User: How does a binder hold a helical surface where exposed leucines and other oily side chains lie between charged ones? The target is a bAvd-like domain-containing protein from the Parcubacteria group, possibly just one domain, and the binder is a 94-residue minibinder.

Target: MYDLLKDVHVARRTFAKTEKYALGEKLENALLDVLLSILEAGRERHEWKVAAIEAALRNLEKARILIRLAWDTQQIHERRMSEWQAAGDKIGRMLGGWRKAS

Starting binder: SKVESLEEAVEEVEEEGNVSVEDFEKFMDKMAEVLIEEKGISESEVENFMNNMKKQYKKMKEEGDEESAQAFAIFLLMLARALINYVKKQKANQ

Predicted complex (target, then binder):
Amino acid sequence: MYDLLKDVHVARRTFAKTEKYALGEKLENALLDVLLSILEAGRERHEWKVAAIEAALRNLEKARILIRLAWDTQQIHERRMSEWQAAGDKIGRMLGGWRKAS
Amino acid sequence: SKVESLEEAVEEVEEEGNVSVEDFEKFMDKMAEVLIEEKGISESEVENFMNNMKKQYKKMKEEGDEESAQAFAIFLLMLARALINYVKKQKANQ
Repeated sequence: MYDLLKDVHVARRTFAKTEKYALGEKLENALLDVLLSILEAGRERHEWKVAAIEAALRNLEKARILIRLAWDTQQIHERRMSEWQAAGDKIGRMLGGWRKAS
Repeated sequence: SKVESLEEAVEEVEEEGNVSVEDFEKFMDKMAEVLIEEKGISESEVENFMNNMKKQYKKMKEEGDEESAQAFAIFLLMLARALINYVKKQKANQ
């Protein structure tokens, strides 16, 4: 029984590592897209600025979903998930205010 | 390298917990250097973005809104980490 539990534990850890790499890459790409979208919105003239801000908000939503998924799949702890979601909330409110002022 | 300098700044900011305006501004300057060098984004666009981020952080600290300041800094650290990893992957593929 104990040896079987160890074997299952090792196998699960291997899957988590594989999923962590793939999920981590998706989250990194989404965060990079947020950054680039914000830079584009700062560059755009009035007629395109709102669309660029909306793209940044969509990329932020993707990142927040991936952060939630990382927590759901035990890739990050609840404290980290809470910190990252609070960060996302603040940025989302700033982007929303920027869109409204544009 | 500028990527290594940014990585060191990220580590320092992550360990600090209550990031001063000065240390945040240094962190943003290093992030700007990487964006200009590695993504080819114009200096004026990157500096305008970074100055706006510095202004927002300074305002939060001046208003005593430490919770918002911490959330803002954490998000920019997440962006910086993503940028660092992107640049490292690009150099590994060359």

Advisor: It has to cover the oily surface without crowding it, while giving the bordering charges a partner or access to water. All the structures and binding changes here are a model's predictions, not observations. Each mutant is built on, and compared with, the best design so far, the incumbent.

User: Binder Y86, in helix 4, rests against target L32. Following Y86H, how does the binder compare with the incumbent?

Advisor: It is predicted to bind better and becomes the incumbent. H86 still touches L32, while binder L83 gains target L35 and binder K39 loses target L36. A smaller ring may let the helix settle closer.

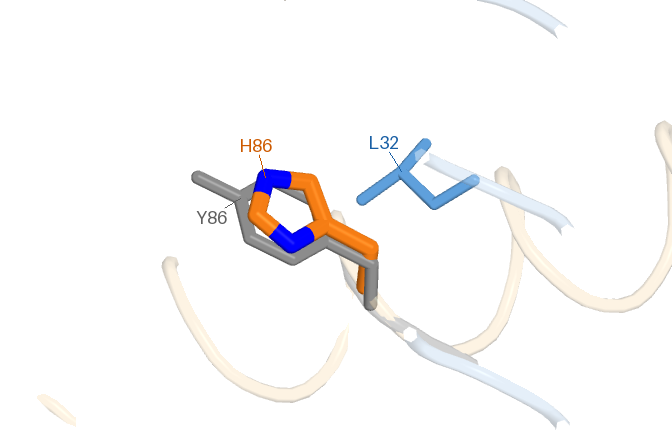
Y86H beside target L32, with the old side chain gray, the new one orange and target residues blue. Only one of the repeated predictions is pictured each time, with dashes for its possible hydrogen bonds; only those that persist from model to model count as bonds in the text.

User: Binder F49, in helix 3, lies against target L35, I38 and L39. Where does F49Y stand?

Advisor: Far behind in the predictions. Y49 keeps only L39, and binder L83 loses target L35. The added hydroxyl probably finds neither room nor a hydrogen-bond partner among these hydrocarbons.

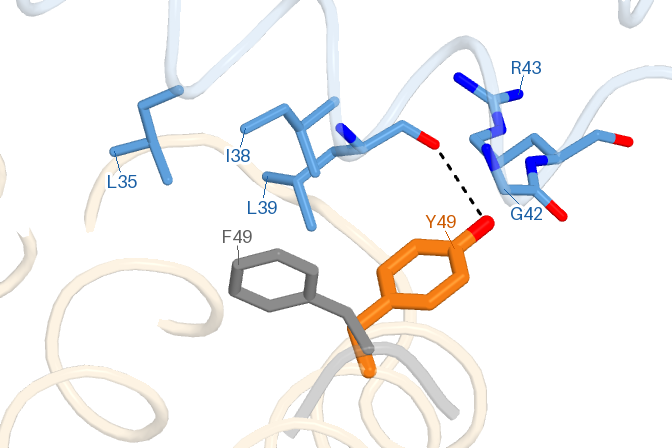
F49Y with target L35, I38, L39, G42 and R43.

User: Binder L79, in helix 4, touches target L31, V34 and L35. Does L79F weaken or strengthen the grip?

Advisor: It greatly weakens the modelled grip. F79 loses target L35, as does binder L83, and binder F75 loses V34, although binder A82 gains L32. The rigid ring seems to disturb its neighbours' fit.

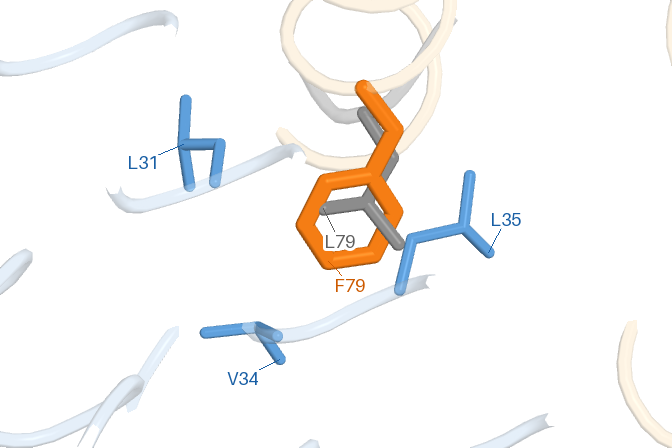
L79F with target L31, V34 and L35.

User: Binder Q56, in helix 3, meets target M94. Is Q56M likely to strengthen binding?

Advisor: No, it is predicted to weaken it. M56 still meets M94, and binder K89 gains a salt bridge to target E25, but binder L79 and A82 lose target V34 and L31 respectively. The local contact does not explain the decline.

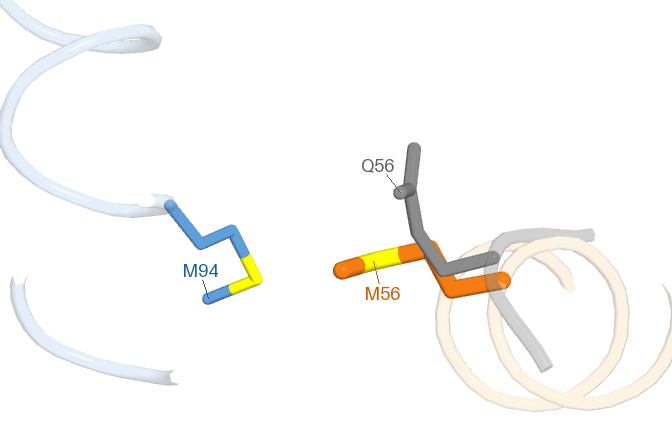
Q56M beside target M94.

User: Binder M78, in helix 4, sits against target L31 and W84. Would M78Y make the binder better?

Advisor: Probably not; it looks far worse, and the model cannot place the binder reliably. Methionine may bend into a space that a stiff tyrosine ring cannot enter.

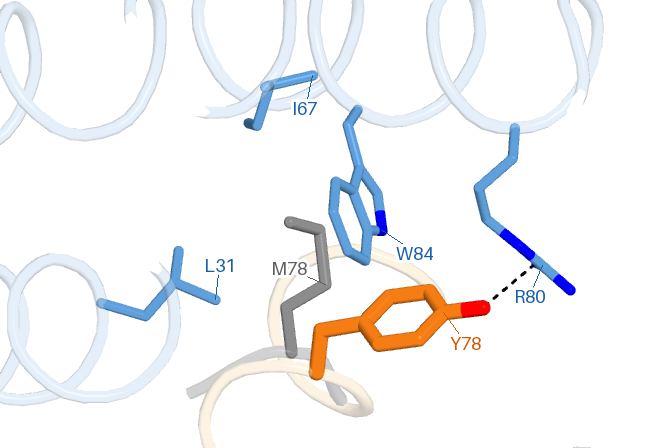
M78Y with target L31, I67, R80 and W84.

User: Binder M60, in helix 3, touches target K90. How does M60F compare?

Advisor: It is expected to bind comparably, so the incumbent stays. F60 has no lasting contact with the target, suggesting that this position contributes little.

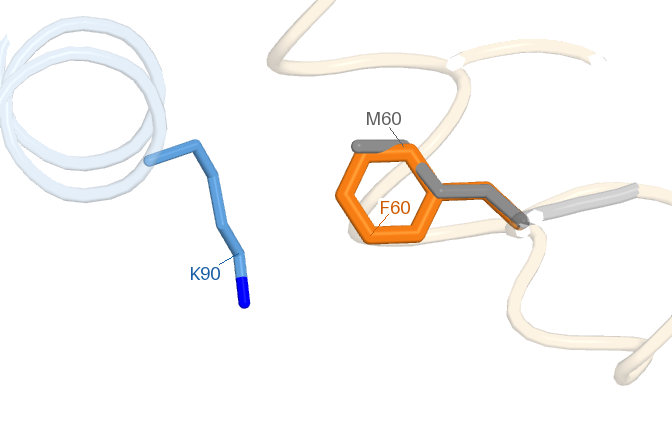
M60F near target K90, with the old binder laid onto the new pose.

User: Binder K89, in helix 4, forms a salt bridge with target E28. Where does K89R stand?

Advisor: Ahead in the predictions, so it is carried forward. R89 keeps the bridge and adds a hydrogen bond to target N29, though binder L83 loses target L35. Arginine's broad, charged tip can plausibly serve neighbouring polar partners at once.

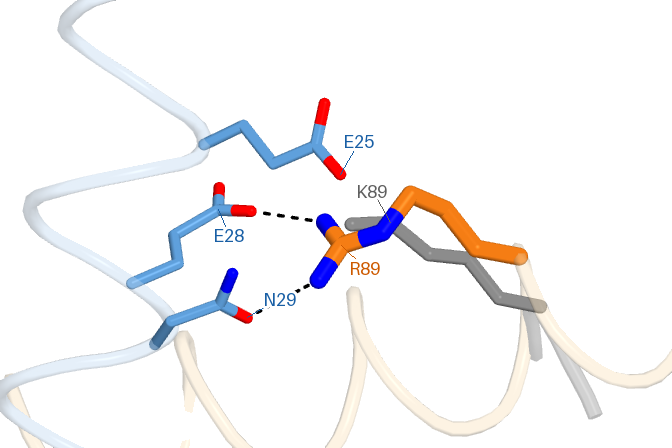
K89R with target E25, E28 and N29.

User: Binder M31, in helix 2, leans on target L35. What does M31L do to the grip?

Advisor: It weakens it, by the model's estimate. The new leucine no longer holds the target steadily, though binder F75 gains target G88. The shorter, branched chain may lack methionine's reach.

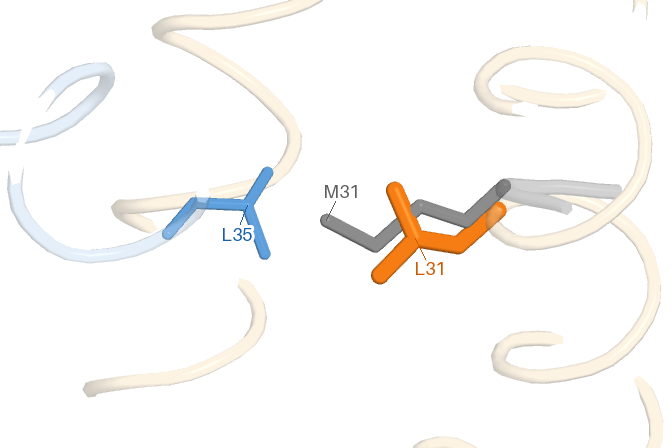
M31L beside target L35.

User: Binder L35, also in helix 2, contacts target L39. Is L35F likely to strengthen binding?

Advisor: No, predicted binding is much weaker, and no dependable arrangement of the complex emerges. The ring may be too bulky for this spot, though there are no reliable contacts to confirm that.

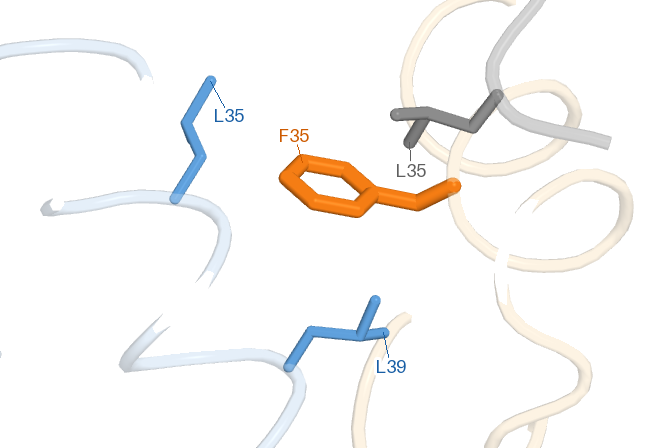
Binder replacement L35F with target L35 and L39.

User: Binder A82, in helix 4, faces target E28 and L31. Would A82L improve the binder?

Advisor: Probably not; the prediction is far worse, with the binder's placement uncertain. Where a methyl group already reaches the target, leucine could wedge the helices apart.

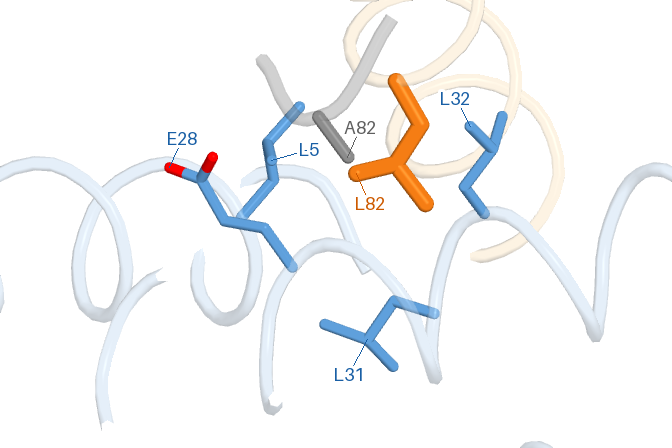
A82L with target L5, E28, L31 and L32.

User: Binder S68, in helix 4, touches target K90 and hydrogen-bonds to it. How does S68Y compare?

Advisor: It is predicted to bind far worse. Y68 touches K90 and M94 and hydrogen-bonds to the K90 backbone, while binder L79 loses target V34. Accommodating the ring may shift helix 4, at a cost the new contacts do not repay.

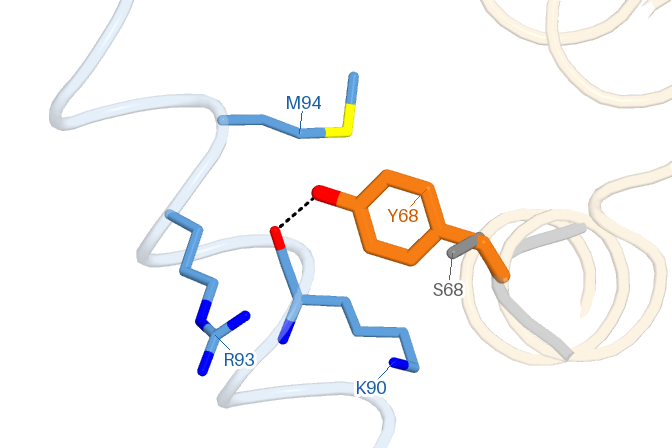
S68Y with target K90, R93 and M94.

User: Binder R89 pairs with target E28 and hydrogen-bonds to N29. Where does R89F stand?

Advisor: Behind, according to the model. F89 keeps no regular hold on the target, and binder M60 loses a contact it has by now with target M94. Lysine and arginine can both pair with E28, so losing the charge is the likely cause.

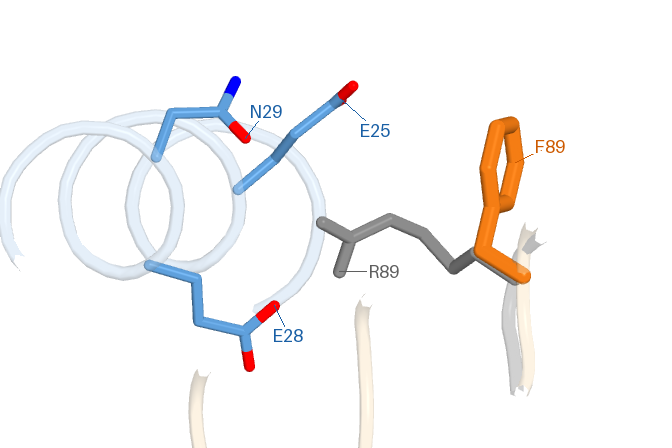
R89F with target E25, E28 and N29.

User: Binder A71, in helix 4, touches target A87. Does A71Q loosen or tighten the grip?

Advisor: It tightens the predicted grip, giving a new incumbent. Q71 lies against target A86 and K90 instead. Binder F75 gains target L31 and G88, and binder R89 gains E25. Glutamine may stretch along the interface edge, with its amide still open to water.

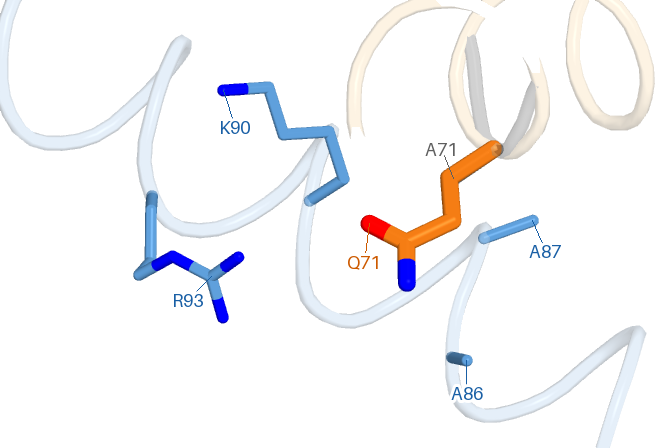
A71Q with target A86, A87, K90 and R93.

User: Binder M31 still rests on target L35. Is M31Y likely to strengthen binding?

Advisor: No, it probably weakens it. Y31 retains that contact in the model, but binder F75 loses target G88. With leucine also faring worse, the position seems to suit a long, slender, flexible chain.

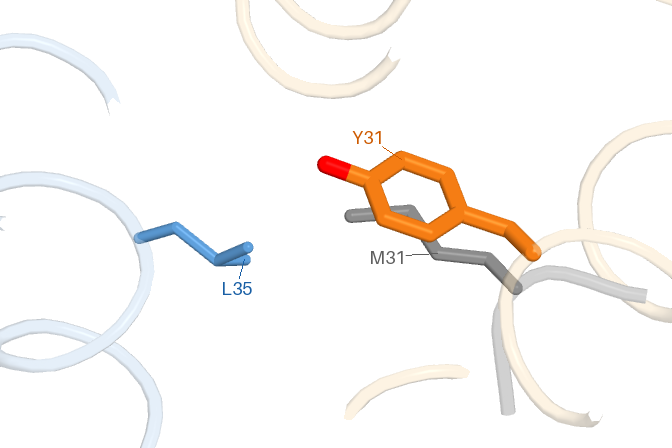
M31Y beside target L35.

User: In helix 3, binder E45 touches target R43 and forms a salt bridge with it, while binder N52 has no consistent target partner. Would E45L and N52M together make the binder better?

Advisor: Probably, yes; the pair is predicted to bind better, and both enter the incumbent. L45 gives up the bridge but lies against target L39 and R43, and M52 reaches target W98. Wider nonpolar coverage may be the reason, but neither replacement is tested alone, so the credit cannot be divided.

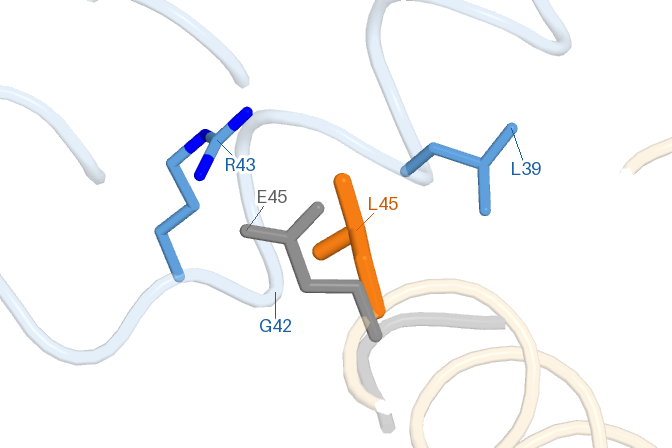
E45L with target L39, G42 and R43.

User: Binder N48, in helix 3, hydrogen-bonds to the backbone of target G42. How does N48F compare?

Advisor: Its computed binding is far worse. F48 touches G42 without the hydrogen bond, binder L35 loses target L39, and binder F75 loses target L31 and G88. Glycine leaves the backbone exposed, and a ring there probably both removes a polar partner and tilts the binder.

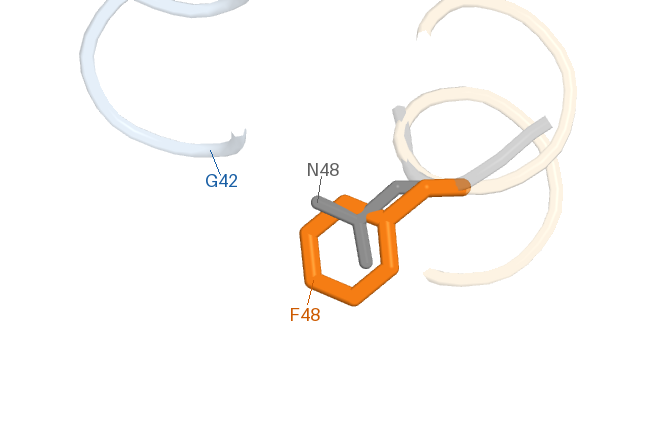
N48F beside target G42.

User: Binder S68 still touches and hydrogen-bonds to target K90. Where does S68D stand?

Advisor: About level in the predictions, so serine stays. D68 remains against K90 and trades the hydrogen bond for a salt bridge. Water may offset the benefit of pairing charges. Given the tyrosine result, a small polar residue seems to suit this position.

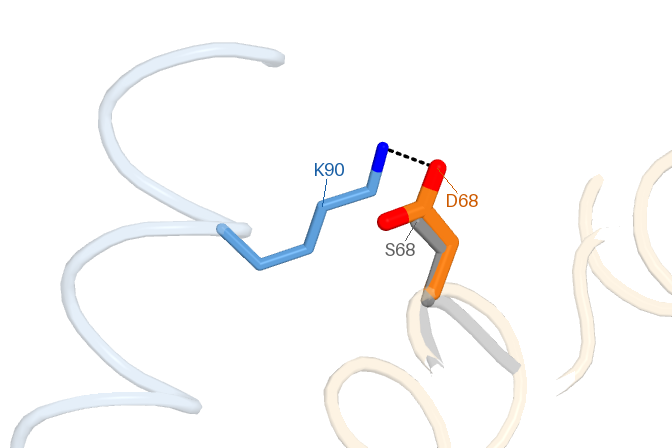
S68D beside target K90.

User: Which design comes out best overall?

Advisor: The one carrying E45L, N52M, A71Q, Y86H and K89R. It is predicted to bind far better than the starting binder, with a confidently modelled interface.

Final binder: SKVESLEEAVEEVEEEGNVSVEDFEKFMDKMAEVLIEEKGISESLVENFMNMMKKQYKKMKEEGDEESAQQFAIFLLMLARALINHVKRQKANQ

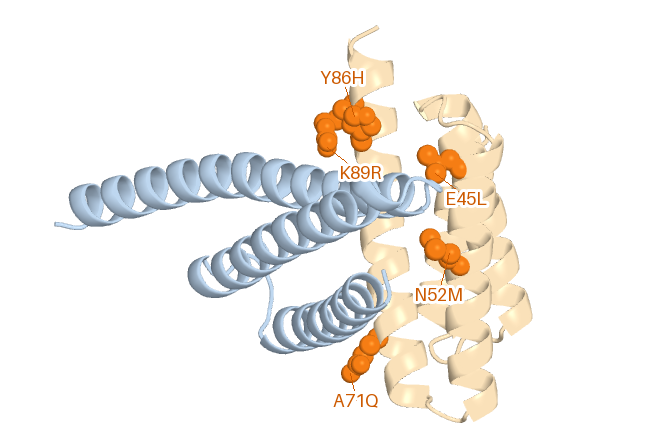
The whole final complex, target pale blue and binder pale orange, with side chains that differ from the start as orange spheres.

User: So what does this target want from a binder?

Advisor: The predictions favor a closely fitted nonpolar core. Binder F49, F75, M78 and L79 cover target L31, V34, L35, I38, L39, W84 and I91, flanked by flexible M31, L35 and tiny A82 on the binder. Binder F72 lies over target I91 and M94, though neither it nor F75 is varied here. Binder L45 and M52, favored as a pair, extend the coverage over target L39, R43 and W98.

Around that core, the predictions favor polar binder residues: asparagine at 48 for the target's G42 backbone, glutamine at 56 and 71, serine or aspartate at 68 facing target K90, histidine over tyrosine at 86, and arginine at 89 for target E28.

They disfavor added bulk where the fit already looks close: new aromatic rings at binder positions 31, 35, 48, 68, 78 and 79, a hydroxyl on F49, or leucine at 82. They also argue against shortening M31 or removing the positive charge at 89.